The target was a bacterial type II toxin-antitoxin system toxin of the RelE/ParE family.

Target sequence: MIDTGQIYKGRKHAIHGLVVNGKCRIIDFIEGLEEPDKKKVIALLKRTADLGLPKNTEKFKSLKGSGLYEFKSYQVRILCFFDREKVIILTHGFIKKRDKTPKREITKAEKLMREYSVWRKKE

Starting nanobody, numbered sequentially along the chain: QVQLQESGGGLVQAGGSLRLSCAASGRISRLYEVGWFRQAPGTEREFVAAIIVLVGTTYYADSVKGRFTISIDKAKNTVYLQMNSLKPEDTAVYYCAAVRTITSRQPPYYWGQGTQVTVSS

Folding the sequences together gives this model.
Amino acid sequence: MIDTGQIYKGRKHAIHGLVVNGKCRIIDFIEGLEEPDKKKVIALLKRTADLGLPKNTEKFKSLKGSGLYEFKSYQVRILCFFDREKVIILTHGFIKKRDKTPKREITKAEKLMREYSVWRKKE
Amino acid sequence: QVQLQESGGGLVQAGGSLRLSCAASGRISRLYEVGWFRQAPGTEREFVAAIIVLVGTTYYADSVKGRFTISIDKAKNTVYLQMNSLKPEDTAVYYCAAVRTITSRQPPYYWGQGTQVTVSS
Repeated sequence: MIDTGQIYKGRKHAIHGLVVNGKCRIIDFIEGLEEPDKKKVIALLKRTADLGLPKNTEKFKSLKGSGLYEFKSYQVRILCFFDREKVIILTHGFIKKRDKTPKREITKAEKLMREYSVWRKKE
Repeated sequence: QVQLQESGGGLVQAGGSLRLSCAASGRISRLYEVGWFRQAPGTEREFVAAIIVLVGTTYYADSVKGRFTISIDKAKNTVYLQMNSLKPEDTAVYYCAAVRTITSRQPPYYWGQGTQVTVSS
């Protein structure tokens, strides 16, 4: 069962986490980060919600051809997509091990985005 | 379902301090926001302070800014309200309230039963 959970509502964007079967994996992921990484991720998300998308591609970039975007904070990566221009849906996070985003993470987020789109149309 | 239980109220002299606790029965990570409201006899319930659980952003009513501090201990599933420099006008029943992360399911809001704070002159 697909749903969304509130993470932070800012002036420019509302950030939600994707919920699958009552579980919001991105909240669990953020909570499990070491404190320095957690603080940096939270600051990036708050700034994005309040002030708008980062222009710096070292912080935020499009994953061309997928409809997905990526937040980047040191070793932390969070995949996301938009629902309407003001709502950002975070699918999941992972720790960077190589320079390129692994295809399996993109495939996972694409699957989640498709499931969300089906759920959203029924709304 | 989330149950909220306040504690830490009591009688205190003006200028004194109290710390209120709000213990949640479920995982506090399932809450978007936890806050404190208060109600004095013959008045409407008023906002005091709130914290956004994941991000830690805090909000305060103007009447308590600089005197009250809200905080969260996620390991203990507890939100605190540290009240310093208390004034007689802070006398009220203090209620803990929370908003769920997932709001599509009812109910979106939960309230505690309240704890009395009395500040004498």

All the structures and binding outcomes here came from prediction, and none was measured.

Round 1 applied p.Val55Thr+p.Ser104Thr to the starting nanobody, which served as the template, the running best design. Val55 in CDR2 lay against target Tyr8 and Ile42, and Ser104 in CDR3 hydrogen-bonded to target Asp3. Predicted binding was much weaker, so the template stayed. The variant had no reliable placement. A hydroxyl may have been costly in that hydrophobic patch, or a methyl awkward beside the aspartate.

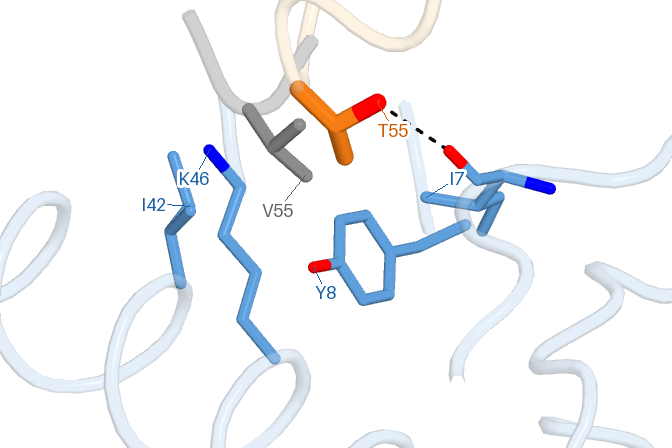
Here p.Val55Thr is shown with target Ile7, Tyr8, Ile42 and Lys46, with the old side chain gray, the new one orange and target residues blue. Only one of the repeated predictions is pictured each time, with dashes for its possible hydrogen bonds; the text follows the consensus of the predictions, so the two can differ.

Round 2 was p.Leu54Arg+p.Ile102Asn. Leu54 in CDR2 nestled among target Ile7, Ile27, Ile30 and Glu31, while Ile102 in CDR3 touched target Val19. Predicted affinity decreased sharply, and the pair was dropped. The modelled complex was uncertain, but both substitutions put polar groups at largely hydrophobic sites, which probably offered little compensation for shedding water.

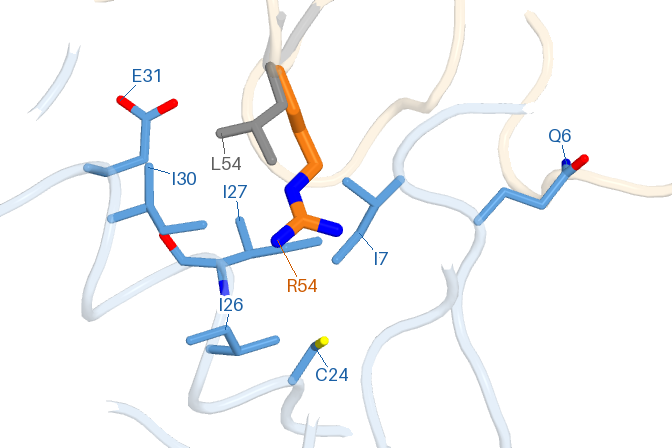
The p.Leu54Arg variant is overlaid on the earlier pose, near target Ile7, Ile27, Ile30 and Glu31.

In round 3 came p.Val55Thr+p.Thr101Val+p.Ser104Thr. Val55 met target Tyr8 and Ile42, and Ser104 bonded to target Asp3. Thr101 in CDR3 rested on target Gly5 and made a backbone-to-backbone hydrogen bond with Gln6, on a target strand. The set was predicted to be strongly deleterious and was discarded. No credible pose emerged, and adding valine had evidently not rescued the round 1 pair.

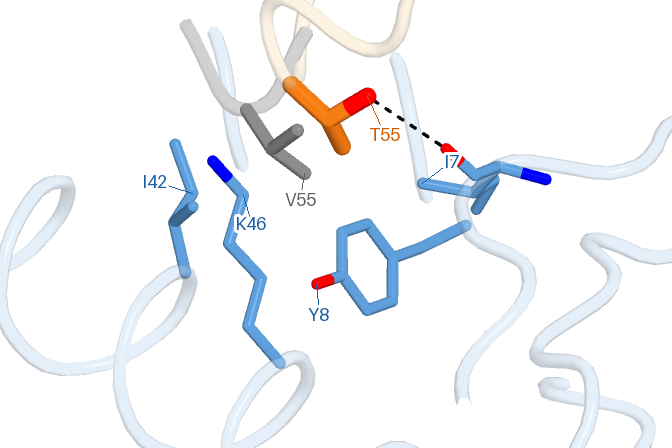
Position 55 is shown for p.Val55Thr, with target Ile7, Tyr8, Ile42 and Lys46.

Round 4 tested p.Ser29Gly+p.Val55Thr. Ser29 in CDR1 only grazed target Ile27, and Val55 sat against target Tyr8 and Ile42. This was predicted to impair binding severely and was not kept. The new contacts could not be established. Glycine may have loosened CDR1, though the recurrence of Thr55 suggested that it fitted poorly in these surroundings.

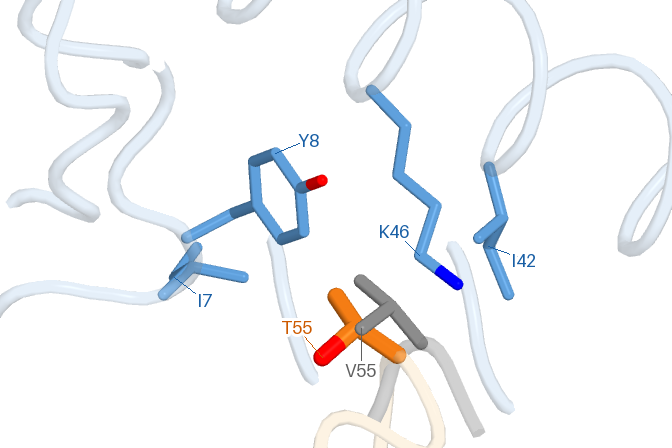
Target Ile7, Tyr8, Ile42 and Lys46 are drawn around p.Val55Thr.

Round 5 combined p.Val53Thr+p.Leu54Phe+p.Ile102Gly. Val53 in CDR2 had no consistent target contact, Leu54 lay between target Ile7 and the helical residues Ile27, Ile30 and Glu31, and Ile102 met target Val19. Predicted binding became far weaker, leaving the template unchanged. The pose was unresolved. A ring might have crowded the leucine's site, while glycine left no side chain to cover the target valine.

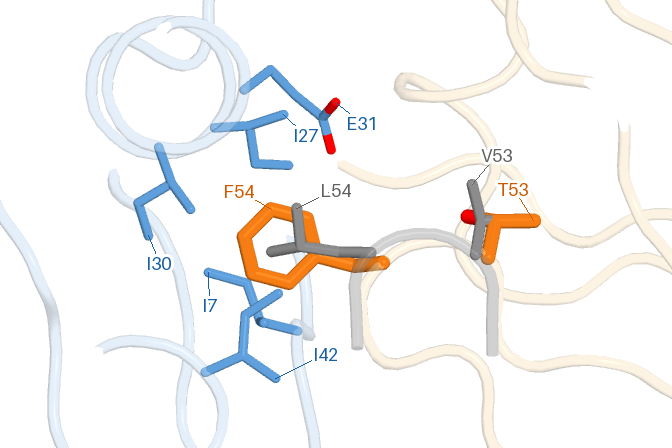
The substitutions p.Val53Thr+p.Leu54Phe appear with target Ile7, Ile27, Ile30, Glu31 and Ile42.

For round 6, the substitutions were p.Tyr59Ile+p.Thr101Leu. Tyr59 in CDR2 brushed target Tyr8, and Thr101 lay along target Gly5 and Gln6. Predicted affinity decreased, and neither was retained. No dependable arrangement was found. The longer leucine perhaps disturbed the backbone pairing, although losing the tyrosine could also have mattered.

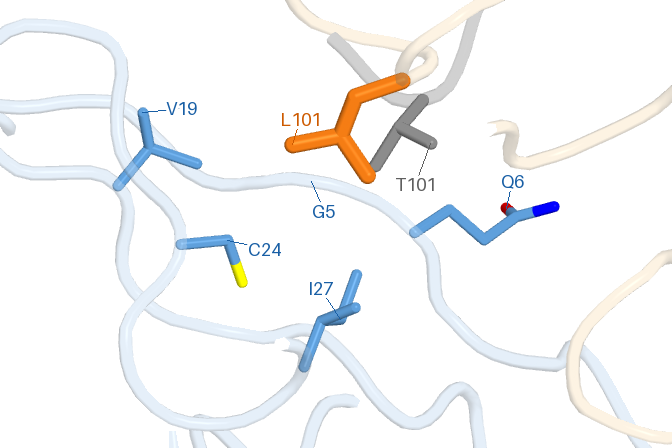
This view shows p.Thr101Leu with target Gly5, Gln6, Val19, Cys24 and Ile27.

Round 7 made a single substitution, p.Tyr32Trp, in CDR1, where the tyrosine leaned on target Gln6 and Ile7. It was predicted to be highly deleterious, so tyrosine stayed. The variant could not be placed with confidence. Being aromatic was apparently not enough, and the broader indole may have fitted badly against the strand.

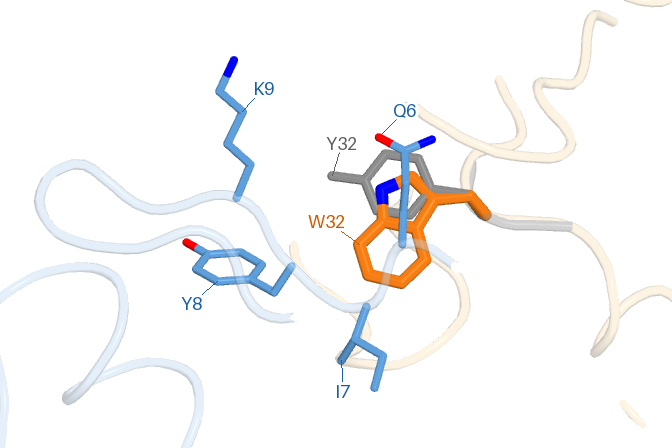
The p.Tyr32Trp variant is laid onto the earlier pose beside target Gln6, Ile7, Tyr8 and Lys9.

Round 8 introduced p.Thr57Ala in CDR2. The threonine formed a hydrogen bond with Lys46 on a target helix. Predicted binding was weaker, and the substitution was set aside. The resulting pose was uncertain, but alanine has no hydroxyl, so this template probably relied on the bond to the lysine.

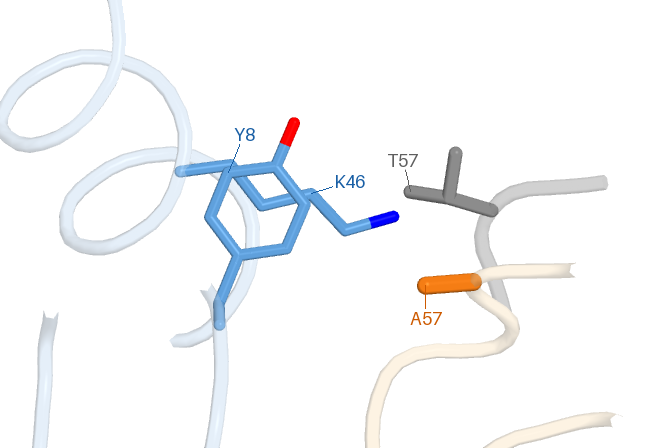
Target Tyr8 and Lys46 accompany p.Thr57Ala.

Round 9 paired p.Ser104Leu+p.Arg105Ser in CDR3. Ser104 hydrogen-bonded to target Asp3, whereas Arg105 had no lasting partner on the target. The pair was predicted to impair binding greatly and was rejected. There was no trustworthy complex to inspect. Leucine's side chain cannot bond to a carboxylate, a plausible cause, though the loss of arginine was not tested separately.

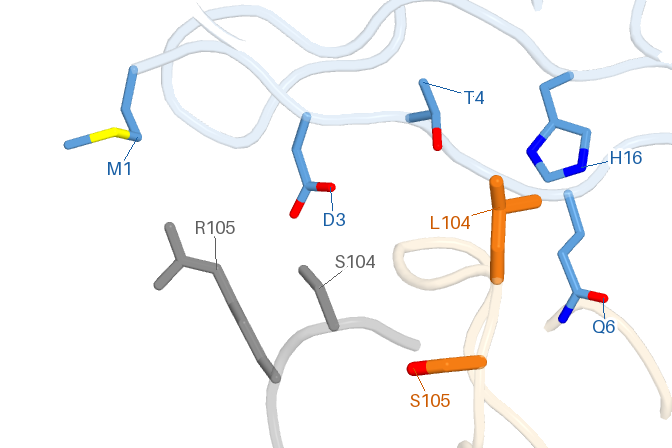
The p.Ser104Leu+p.Arg105Ser variant is superposed on the earlier pose, near target Met1, Asp3, Thr4, Gln6 and His16.

Round 10 examined p.Thr101Val alone. The threonine touched target Gly5 and paired its backbone with that of target Gln6. Predicted affinity fell steeply, and the template was retained. No settled pose resulted. Valine is nearly the same shape and can make the same backbone bonds, so the hydroxyl seemed to matter in this template, for reasons the contacts did not reveal.

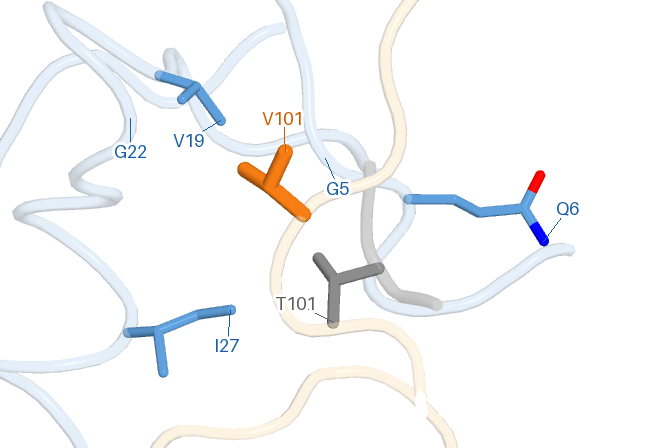
Around p.Thr101Val are target Gly5, Gln6, Val19, Gly22 and Ile27.

Round 11 brought p.Tyr59Phe+p.Ser104His+p.Arg105Lys. Tyr59 skimmed target Tyr8, Ser104 bonded to target Asp3, and Arg105 made no regular contact. Predicted binding was far weaker, and none of these was kept. The binding geometry was unclear. Histidine, much bulkier than serine, may have been unable to reproduce its bond, but the other substitutions could have contributed.

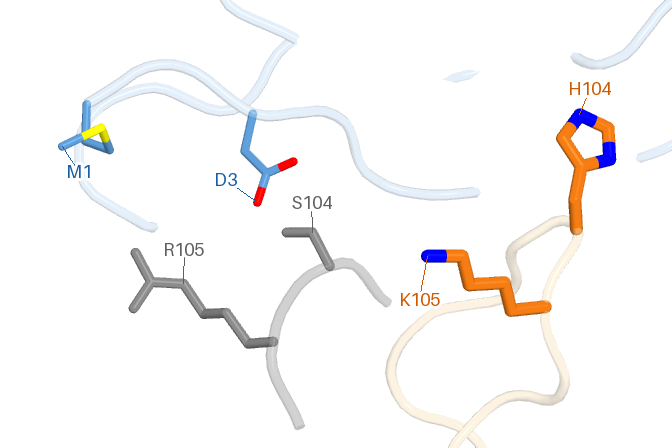
The p.Ser104His+p.Arg105Lys substitutions are overlaid on the earlier pose with target Met1 and Asp3.

Round 12 altered CDR3 with p.Val99Ser+p.Ile102Tyr+p.Ser104Asn. Val99 lightly touched target Gln6, Ile102 met target Val19, and Ser104 bonded to target Asp3. The combination was predicted to be strongly deleterious, so the starting design remained the template. Without a convincing pose, the cause was conjectural: tyrosine and asparagine might both have been too large for their sites.

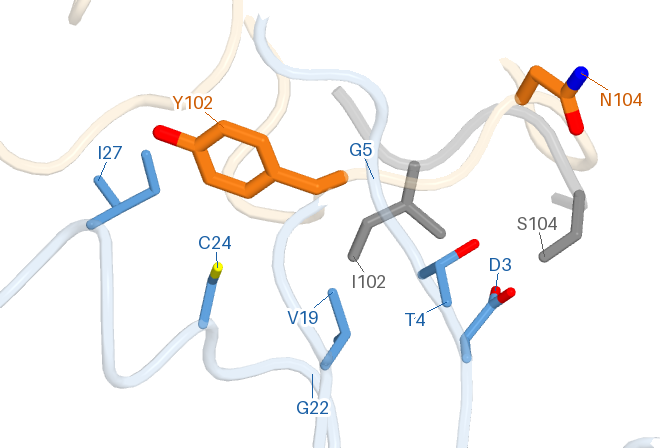
Here p.Ile102Tyr+p.Ser104Asn is drawn with target residues including Asp3, Thr4, Gly5 and Val19.

Round 13 was p.Val55Thr+p.Thr101Val+p.Ile102Pro. Val55 lay against target Tyr8 and Ile42, Thr101 ran along target Gly5 and Gln6, and Ile102 touched target Val19. Predicted affinity increased, and this variant became the template.

The nanobody shifted on the target. Thr55 contacted target Ile7 and Tyr8, hydrogen-bonded to the Ile7 backbone, and used its own backbone to bond to target Lys46. Val101 gave up the strand pairing and met target Val19 and Gly22, while Pro102 settled against target Gly5, Val19, Cys24 and Ile27. The binder's Tyr32 exchanged its packing for a hydrogen bond to the target Gln6 backbone, and its Tyr59 also bonded to Gln6. Binder Leu54 traded target Ile27 for Ile42.

Thr55 and Val101 had previously appeared only in variants with weaker predicted binding. Proline's rigid ring may have shaped CDR3 for a pose that suited them both. It was never tested alone, however, and round 3 also differed at position 104, so the credit belonged to the combination.

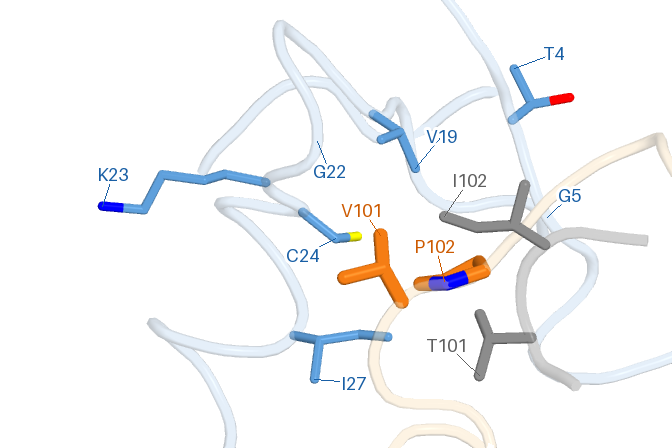
The substitutions p.Thr101Val+p.Ile102Pro are shown with target residues including Gly5, Val19, Gly22, Cys24 and Ile27.

Round 14 applied p.Tyr32Arg+p.Val101Ile to this template. Tyr32 bonded to the target Gln6 backbone, and Val101 touched target Val19 and Gly22. The pair was predicted to impair binding heavily and was dropped. No reliable placement survived. Flexible, charged arginine may have been a poor stand-in for the tyrosine, or isoleucine's extra carbon may have crowded the site.

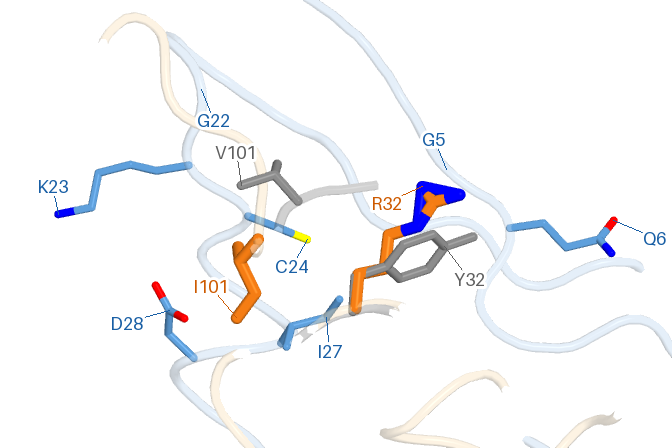
The p.Tyr32Arg+p.Val101Ile variant is laid onto the earlier pose, with target residues including Gln6, Gly22, Cys24 and Ile27.

Round 15 tried p.Arg100Leu+p.Arg105Lys in CDR3. Arg100 had no persistent target contact, while Arg105, in the shifted pose, formed a salt bridge with target Glu123. Predicted binding was stronger, and both substitutions entered the template. Leu100 likewise stayed clear of the target, and Lys105 preserved the positive charge and the salt bridge. The contacts did not explain the gain.

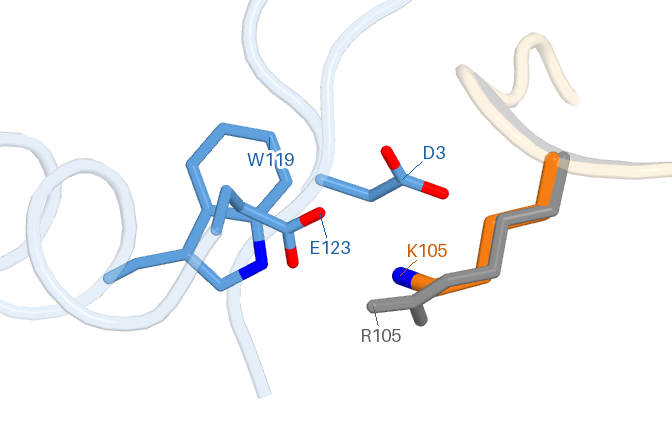
Target Asp3, Trp119 and Glu123 are drawn with p.Arg105Lys.

Round 16 tested p.Leu54Phe on its own. The leucine now lay against target Ile30, Glu31 and Ile42. Predicted affinity decreased greatly, so leucine stayed. The variant lacked a well-defined pose. Since phenylalanine is also hydrophobic, shape was the likely problem, with a flat, rigid ring fitting this helical surface less well than a branched chain.

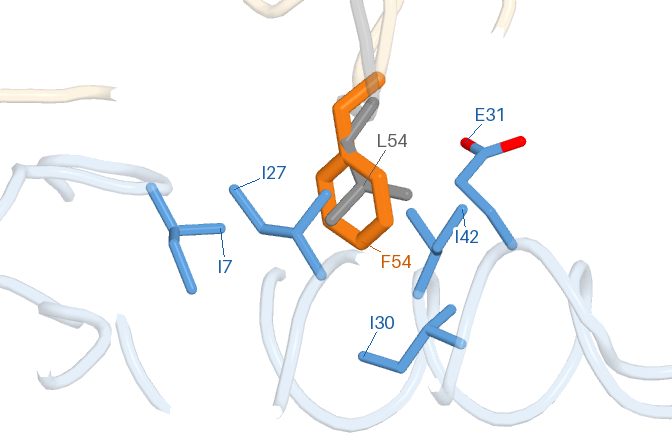
This close-up shows p.Leu54Phe among target Ile7, Ile27, Ile30, Glu31 and Ile42.

Round 17 returned to p.Thr57Ala. In this template the threonine only brushed target Ile7 and Tyr8. The substitution was predicted to be beneficial and was kept. Ala57 nestled against target Tyr8, and binder Ile52 gained contact with target Ile7. Unlike in round 8, the threonine had no bond to target Lys46 to lose, and trimming it probably let CDR2 sit closer to the strand.

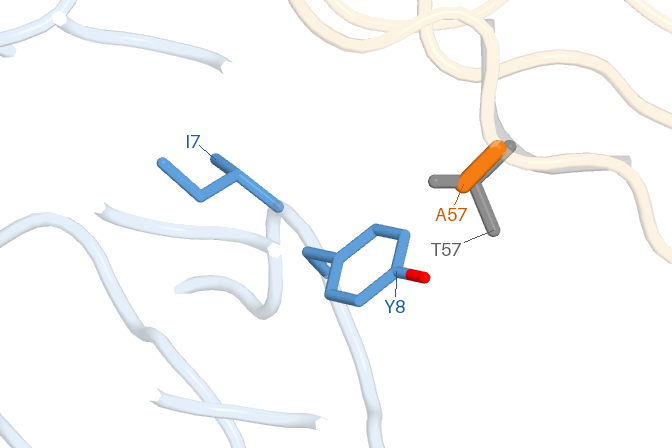
Target Ile7 and Tyr8 are shown beside p.Thr57Ala.

That variant was the best overall, with a confidently modelled interface and much stronger predicted binding than the starting design. It carried p.Val55Thr+p.Thr57Ala+p.Arg100Leu+p.Thr101Val+p.Ile102Pro+p.Arg105Lys.

Final nanobody sequence: QVQLQESGGGLVQAGGSLRLSCAASGRISRLYEVGWFRQAPGTEREFVAAIIVLTGATYYADSVKGRFTISIDKAKNTVYLQMNSLKPEDTAVYYCAAVLVPTSKQPPYYWGQGTQVTVSS

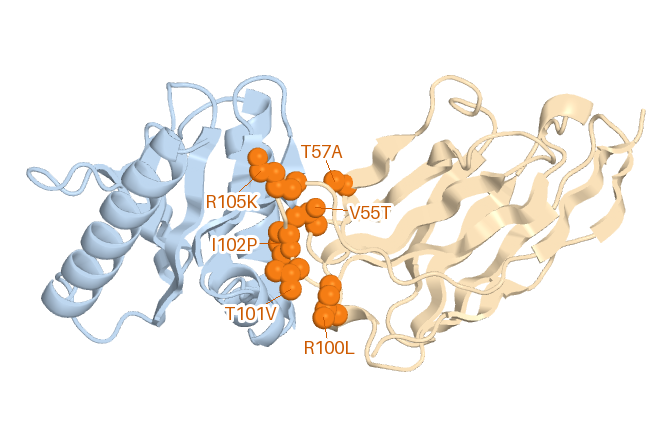
The whole final complex has the target in pale blue, the binder in pale orange, and side chains that differ from the start as orange spheres.

For this target, the predictions favored compact nonpolar side chains on its hydrophobic patches. Binder Leu54 covered target Ile27, Ile30, Glu31 and Ile42, while binder Val101 and Pro102 together covered the surface around target Val19 and Cys24. Binder Ile52 and Ala57 fitted against target Ile7 and Tyr8.

Along the target strand from Asp3 to Tyr8, the predictions favored hydroxyl-bearing residues. Binder Tyr32 and Tyr59 bonded to target Gln6, and binder Thr55 to the target Ile7 backbone and, through its own backbone, to target Lys46. Binder Thr103 and Ser104 engaged target Asp3, with Ser104 also pairing backbones with target Thr4. A positive charge at framework position 74, a lysine, complemented target Glu31.

The predictions argued against phenylalanine at binder position 54 and tryptophan at 32. They also disfavored every variant that replaced Ser104 or put asparagine, glycine or tyrosine at 102, though those always carried other substitutions. Above all, they favored Thr55, Val101 and Pro102 as a set, and Ala57 only once the pose had shifted and its threonine's hydrogen bond was no longer in use.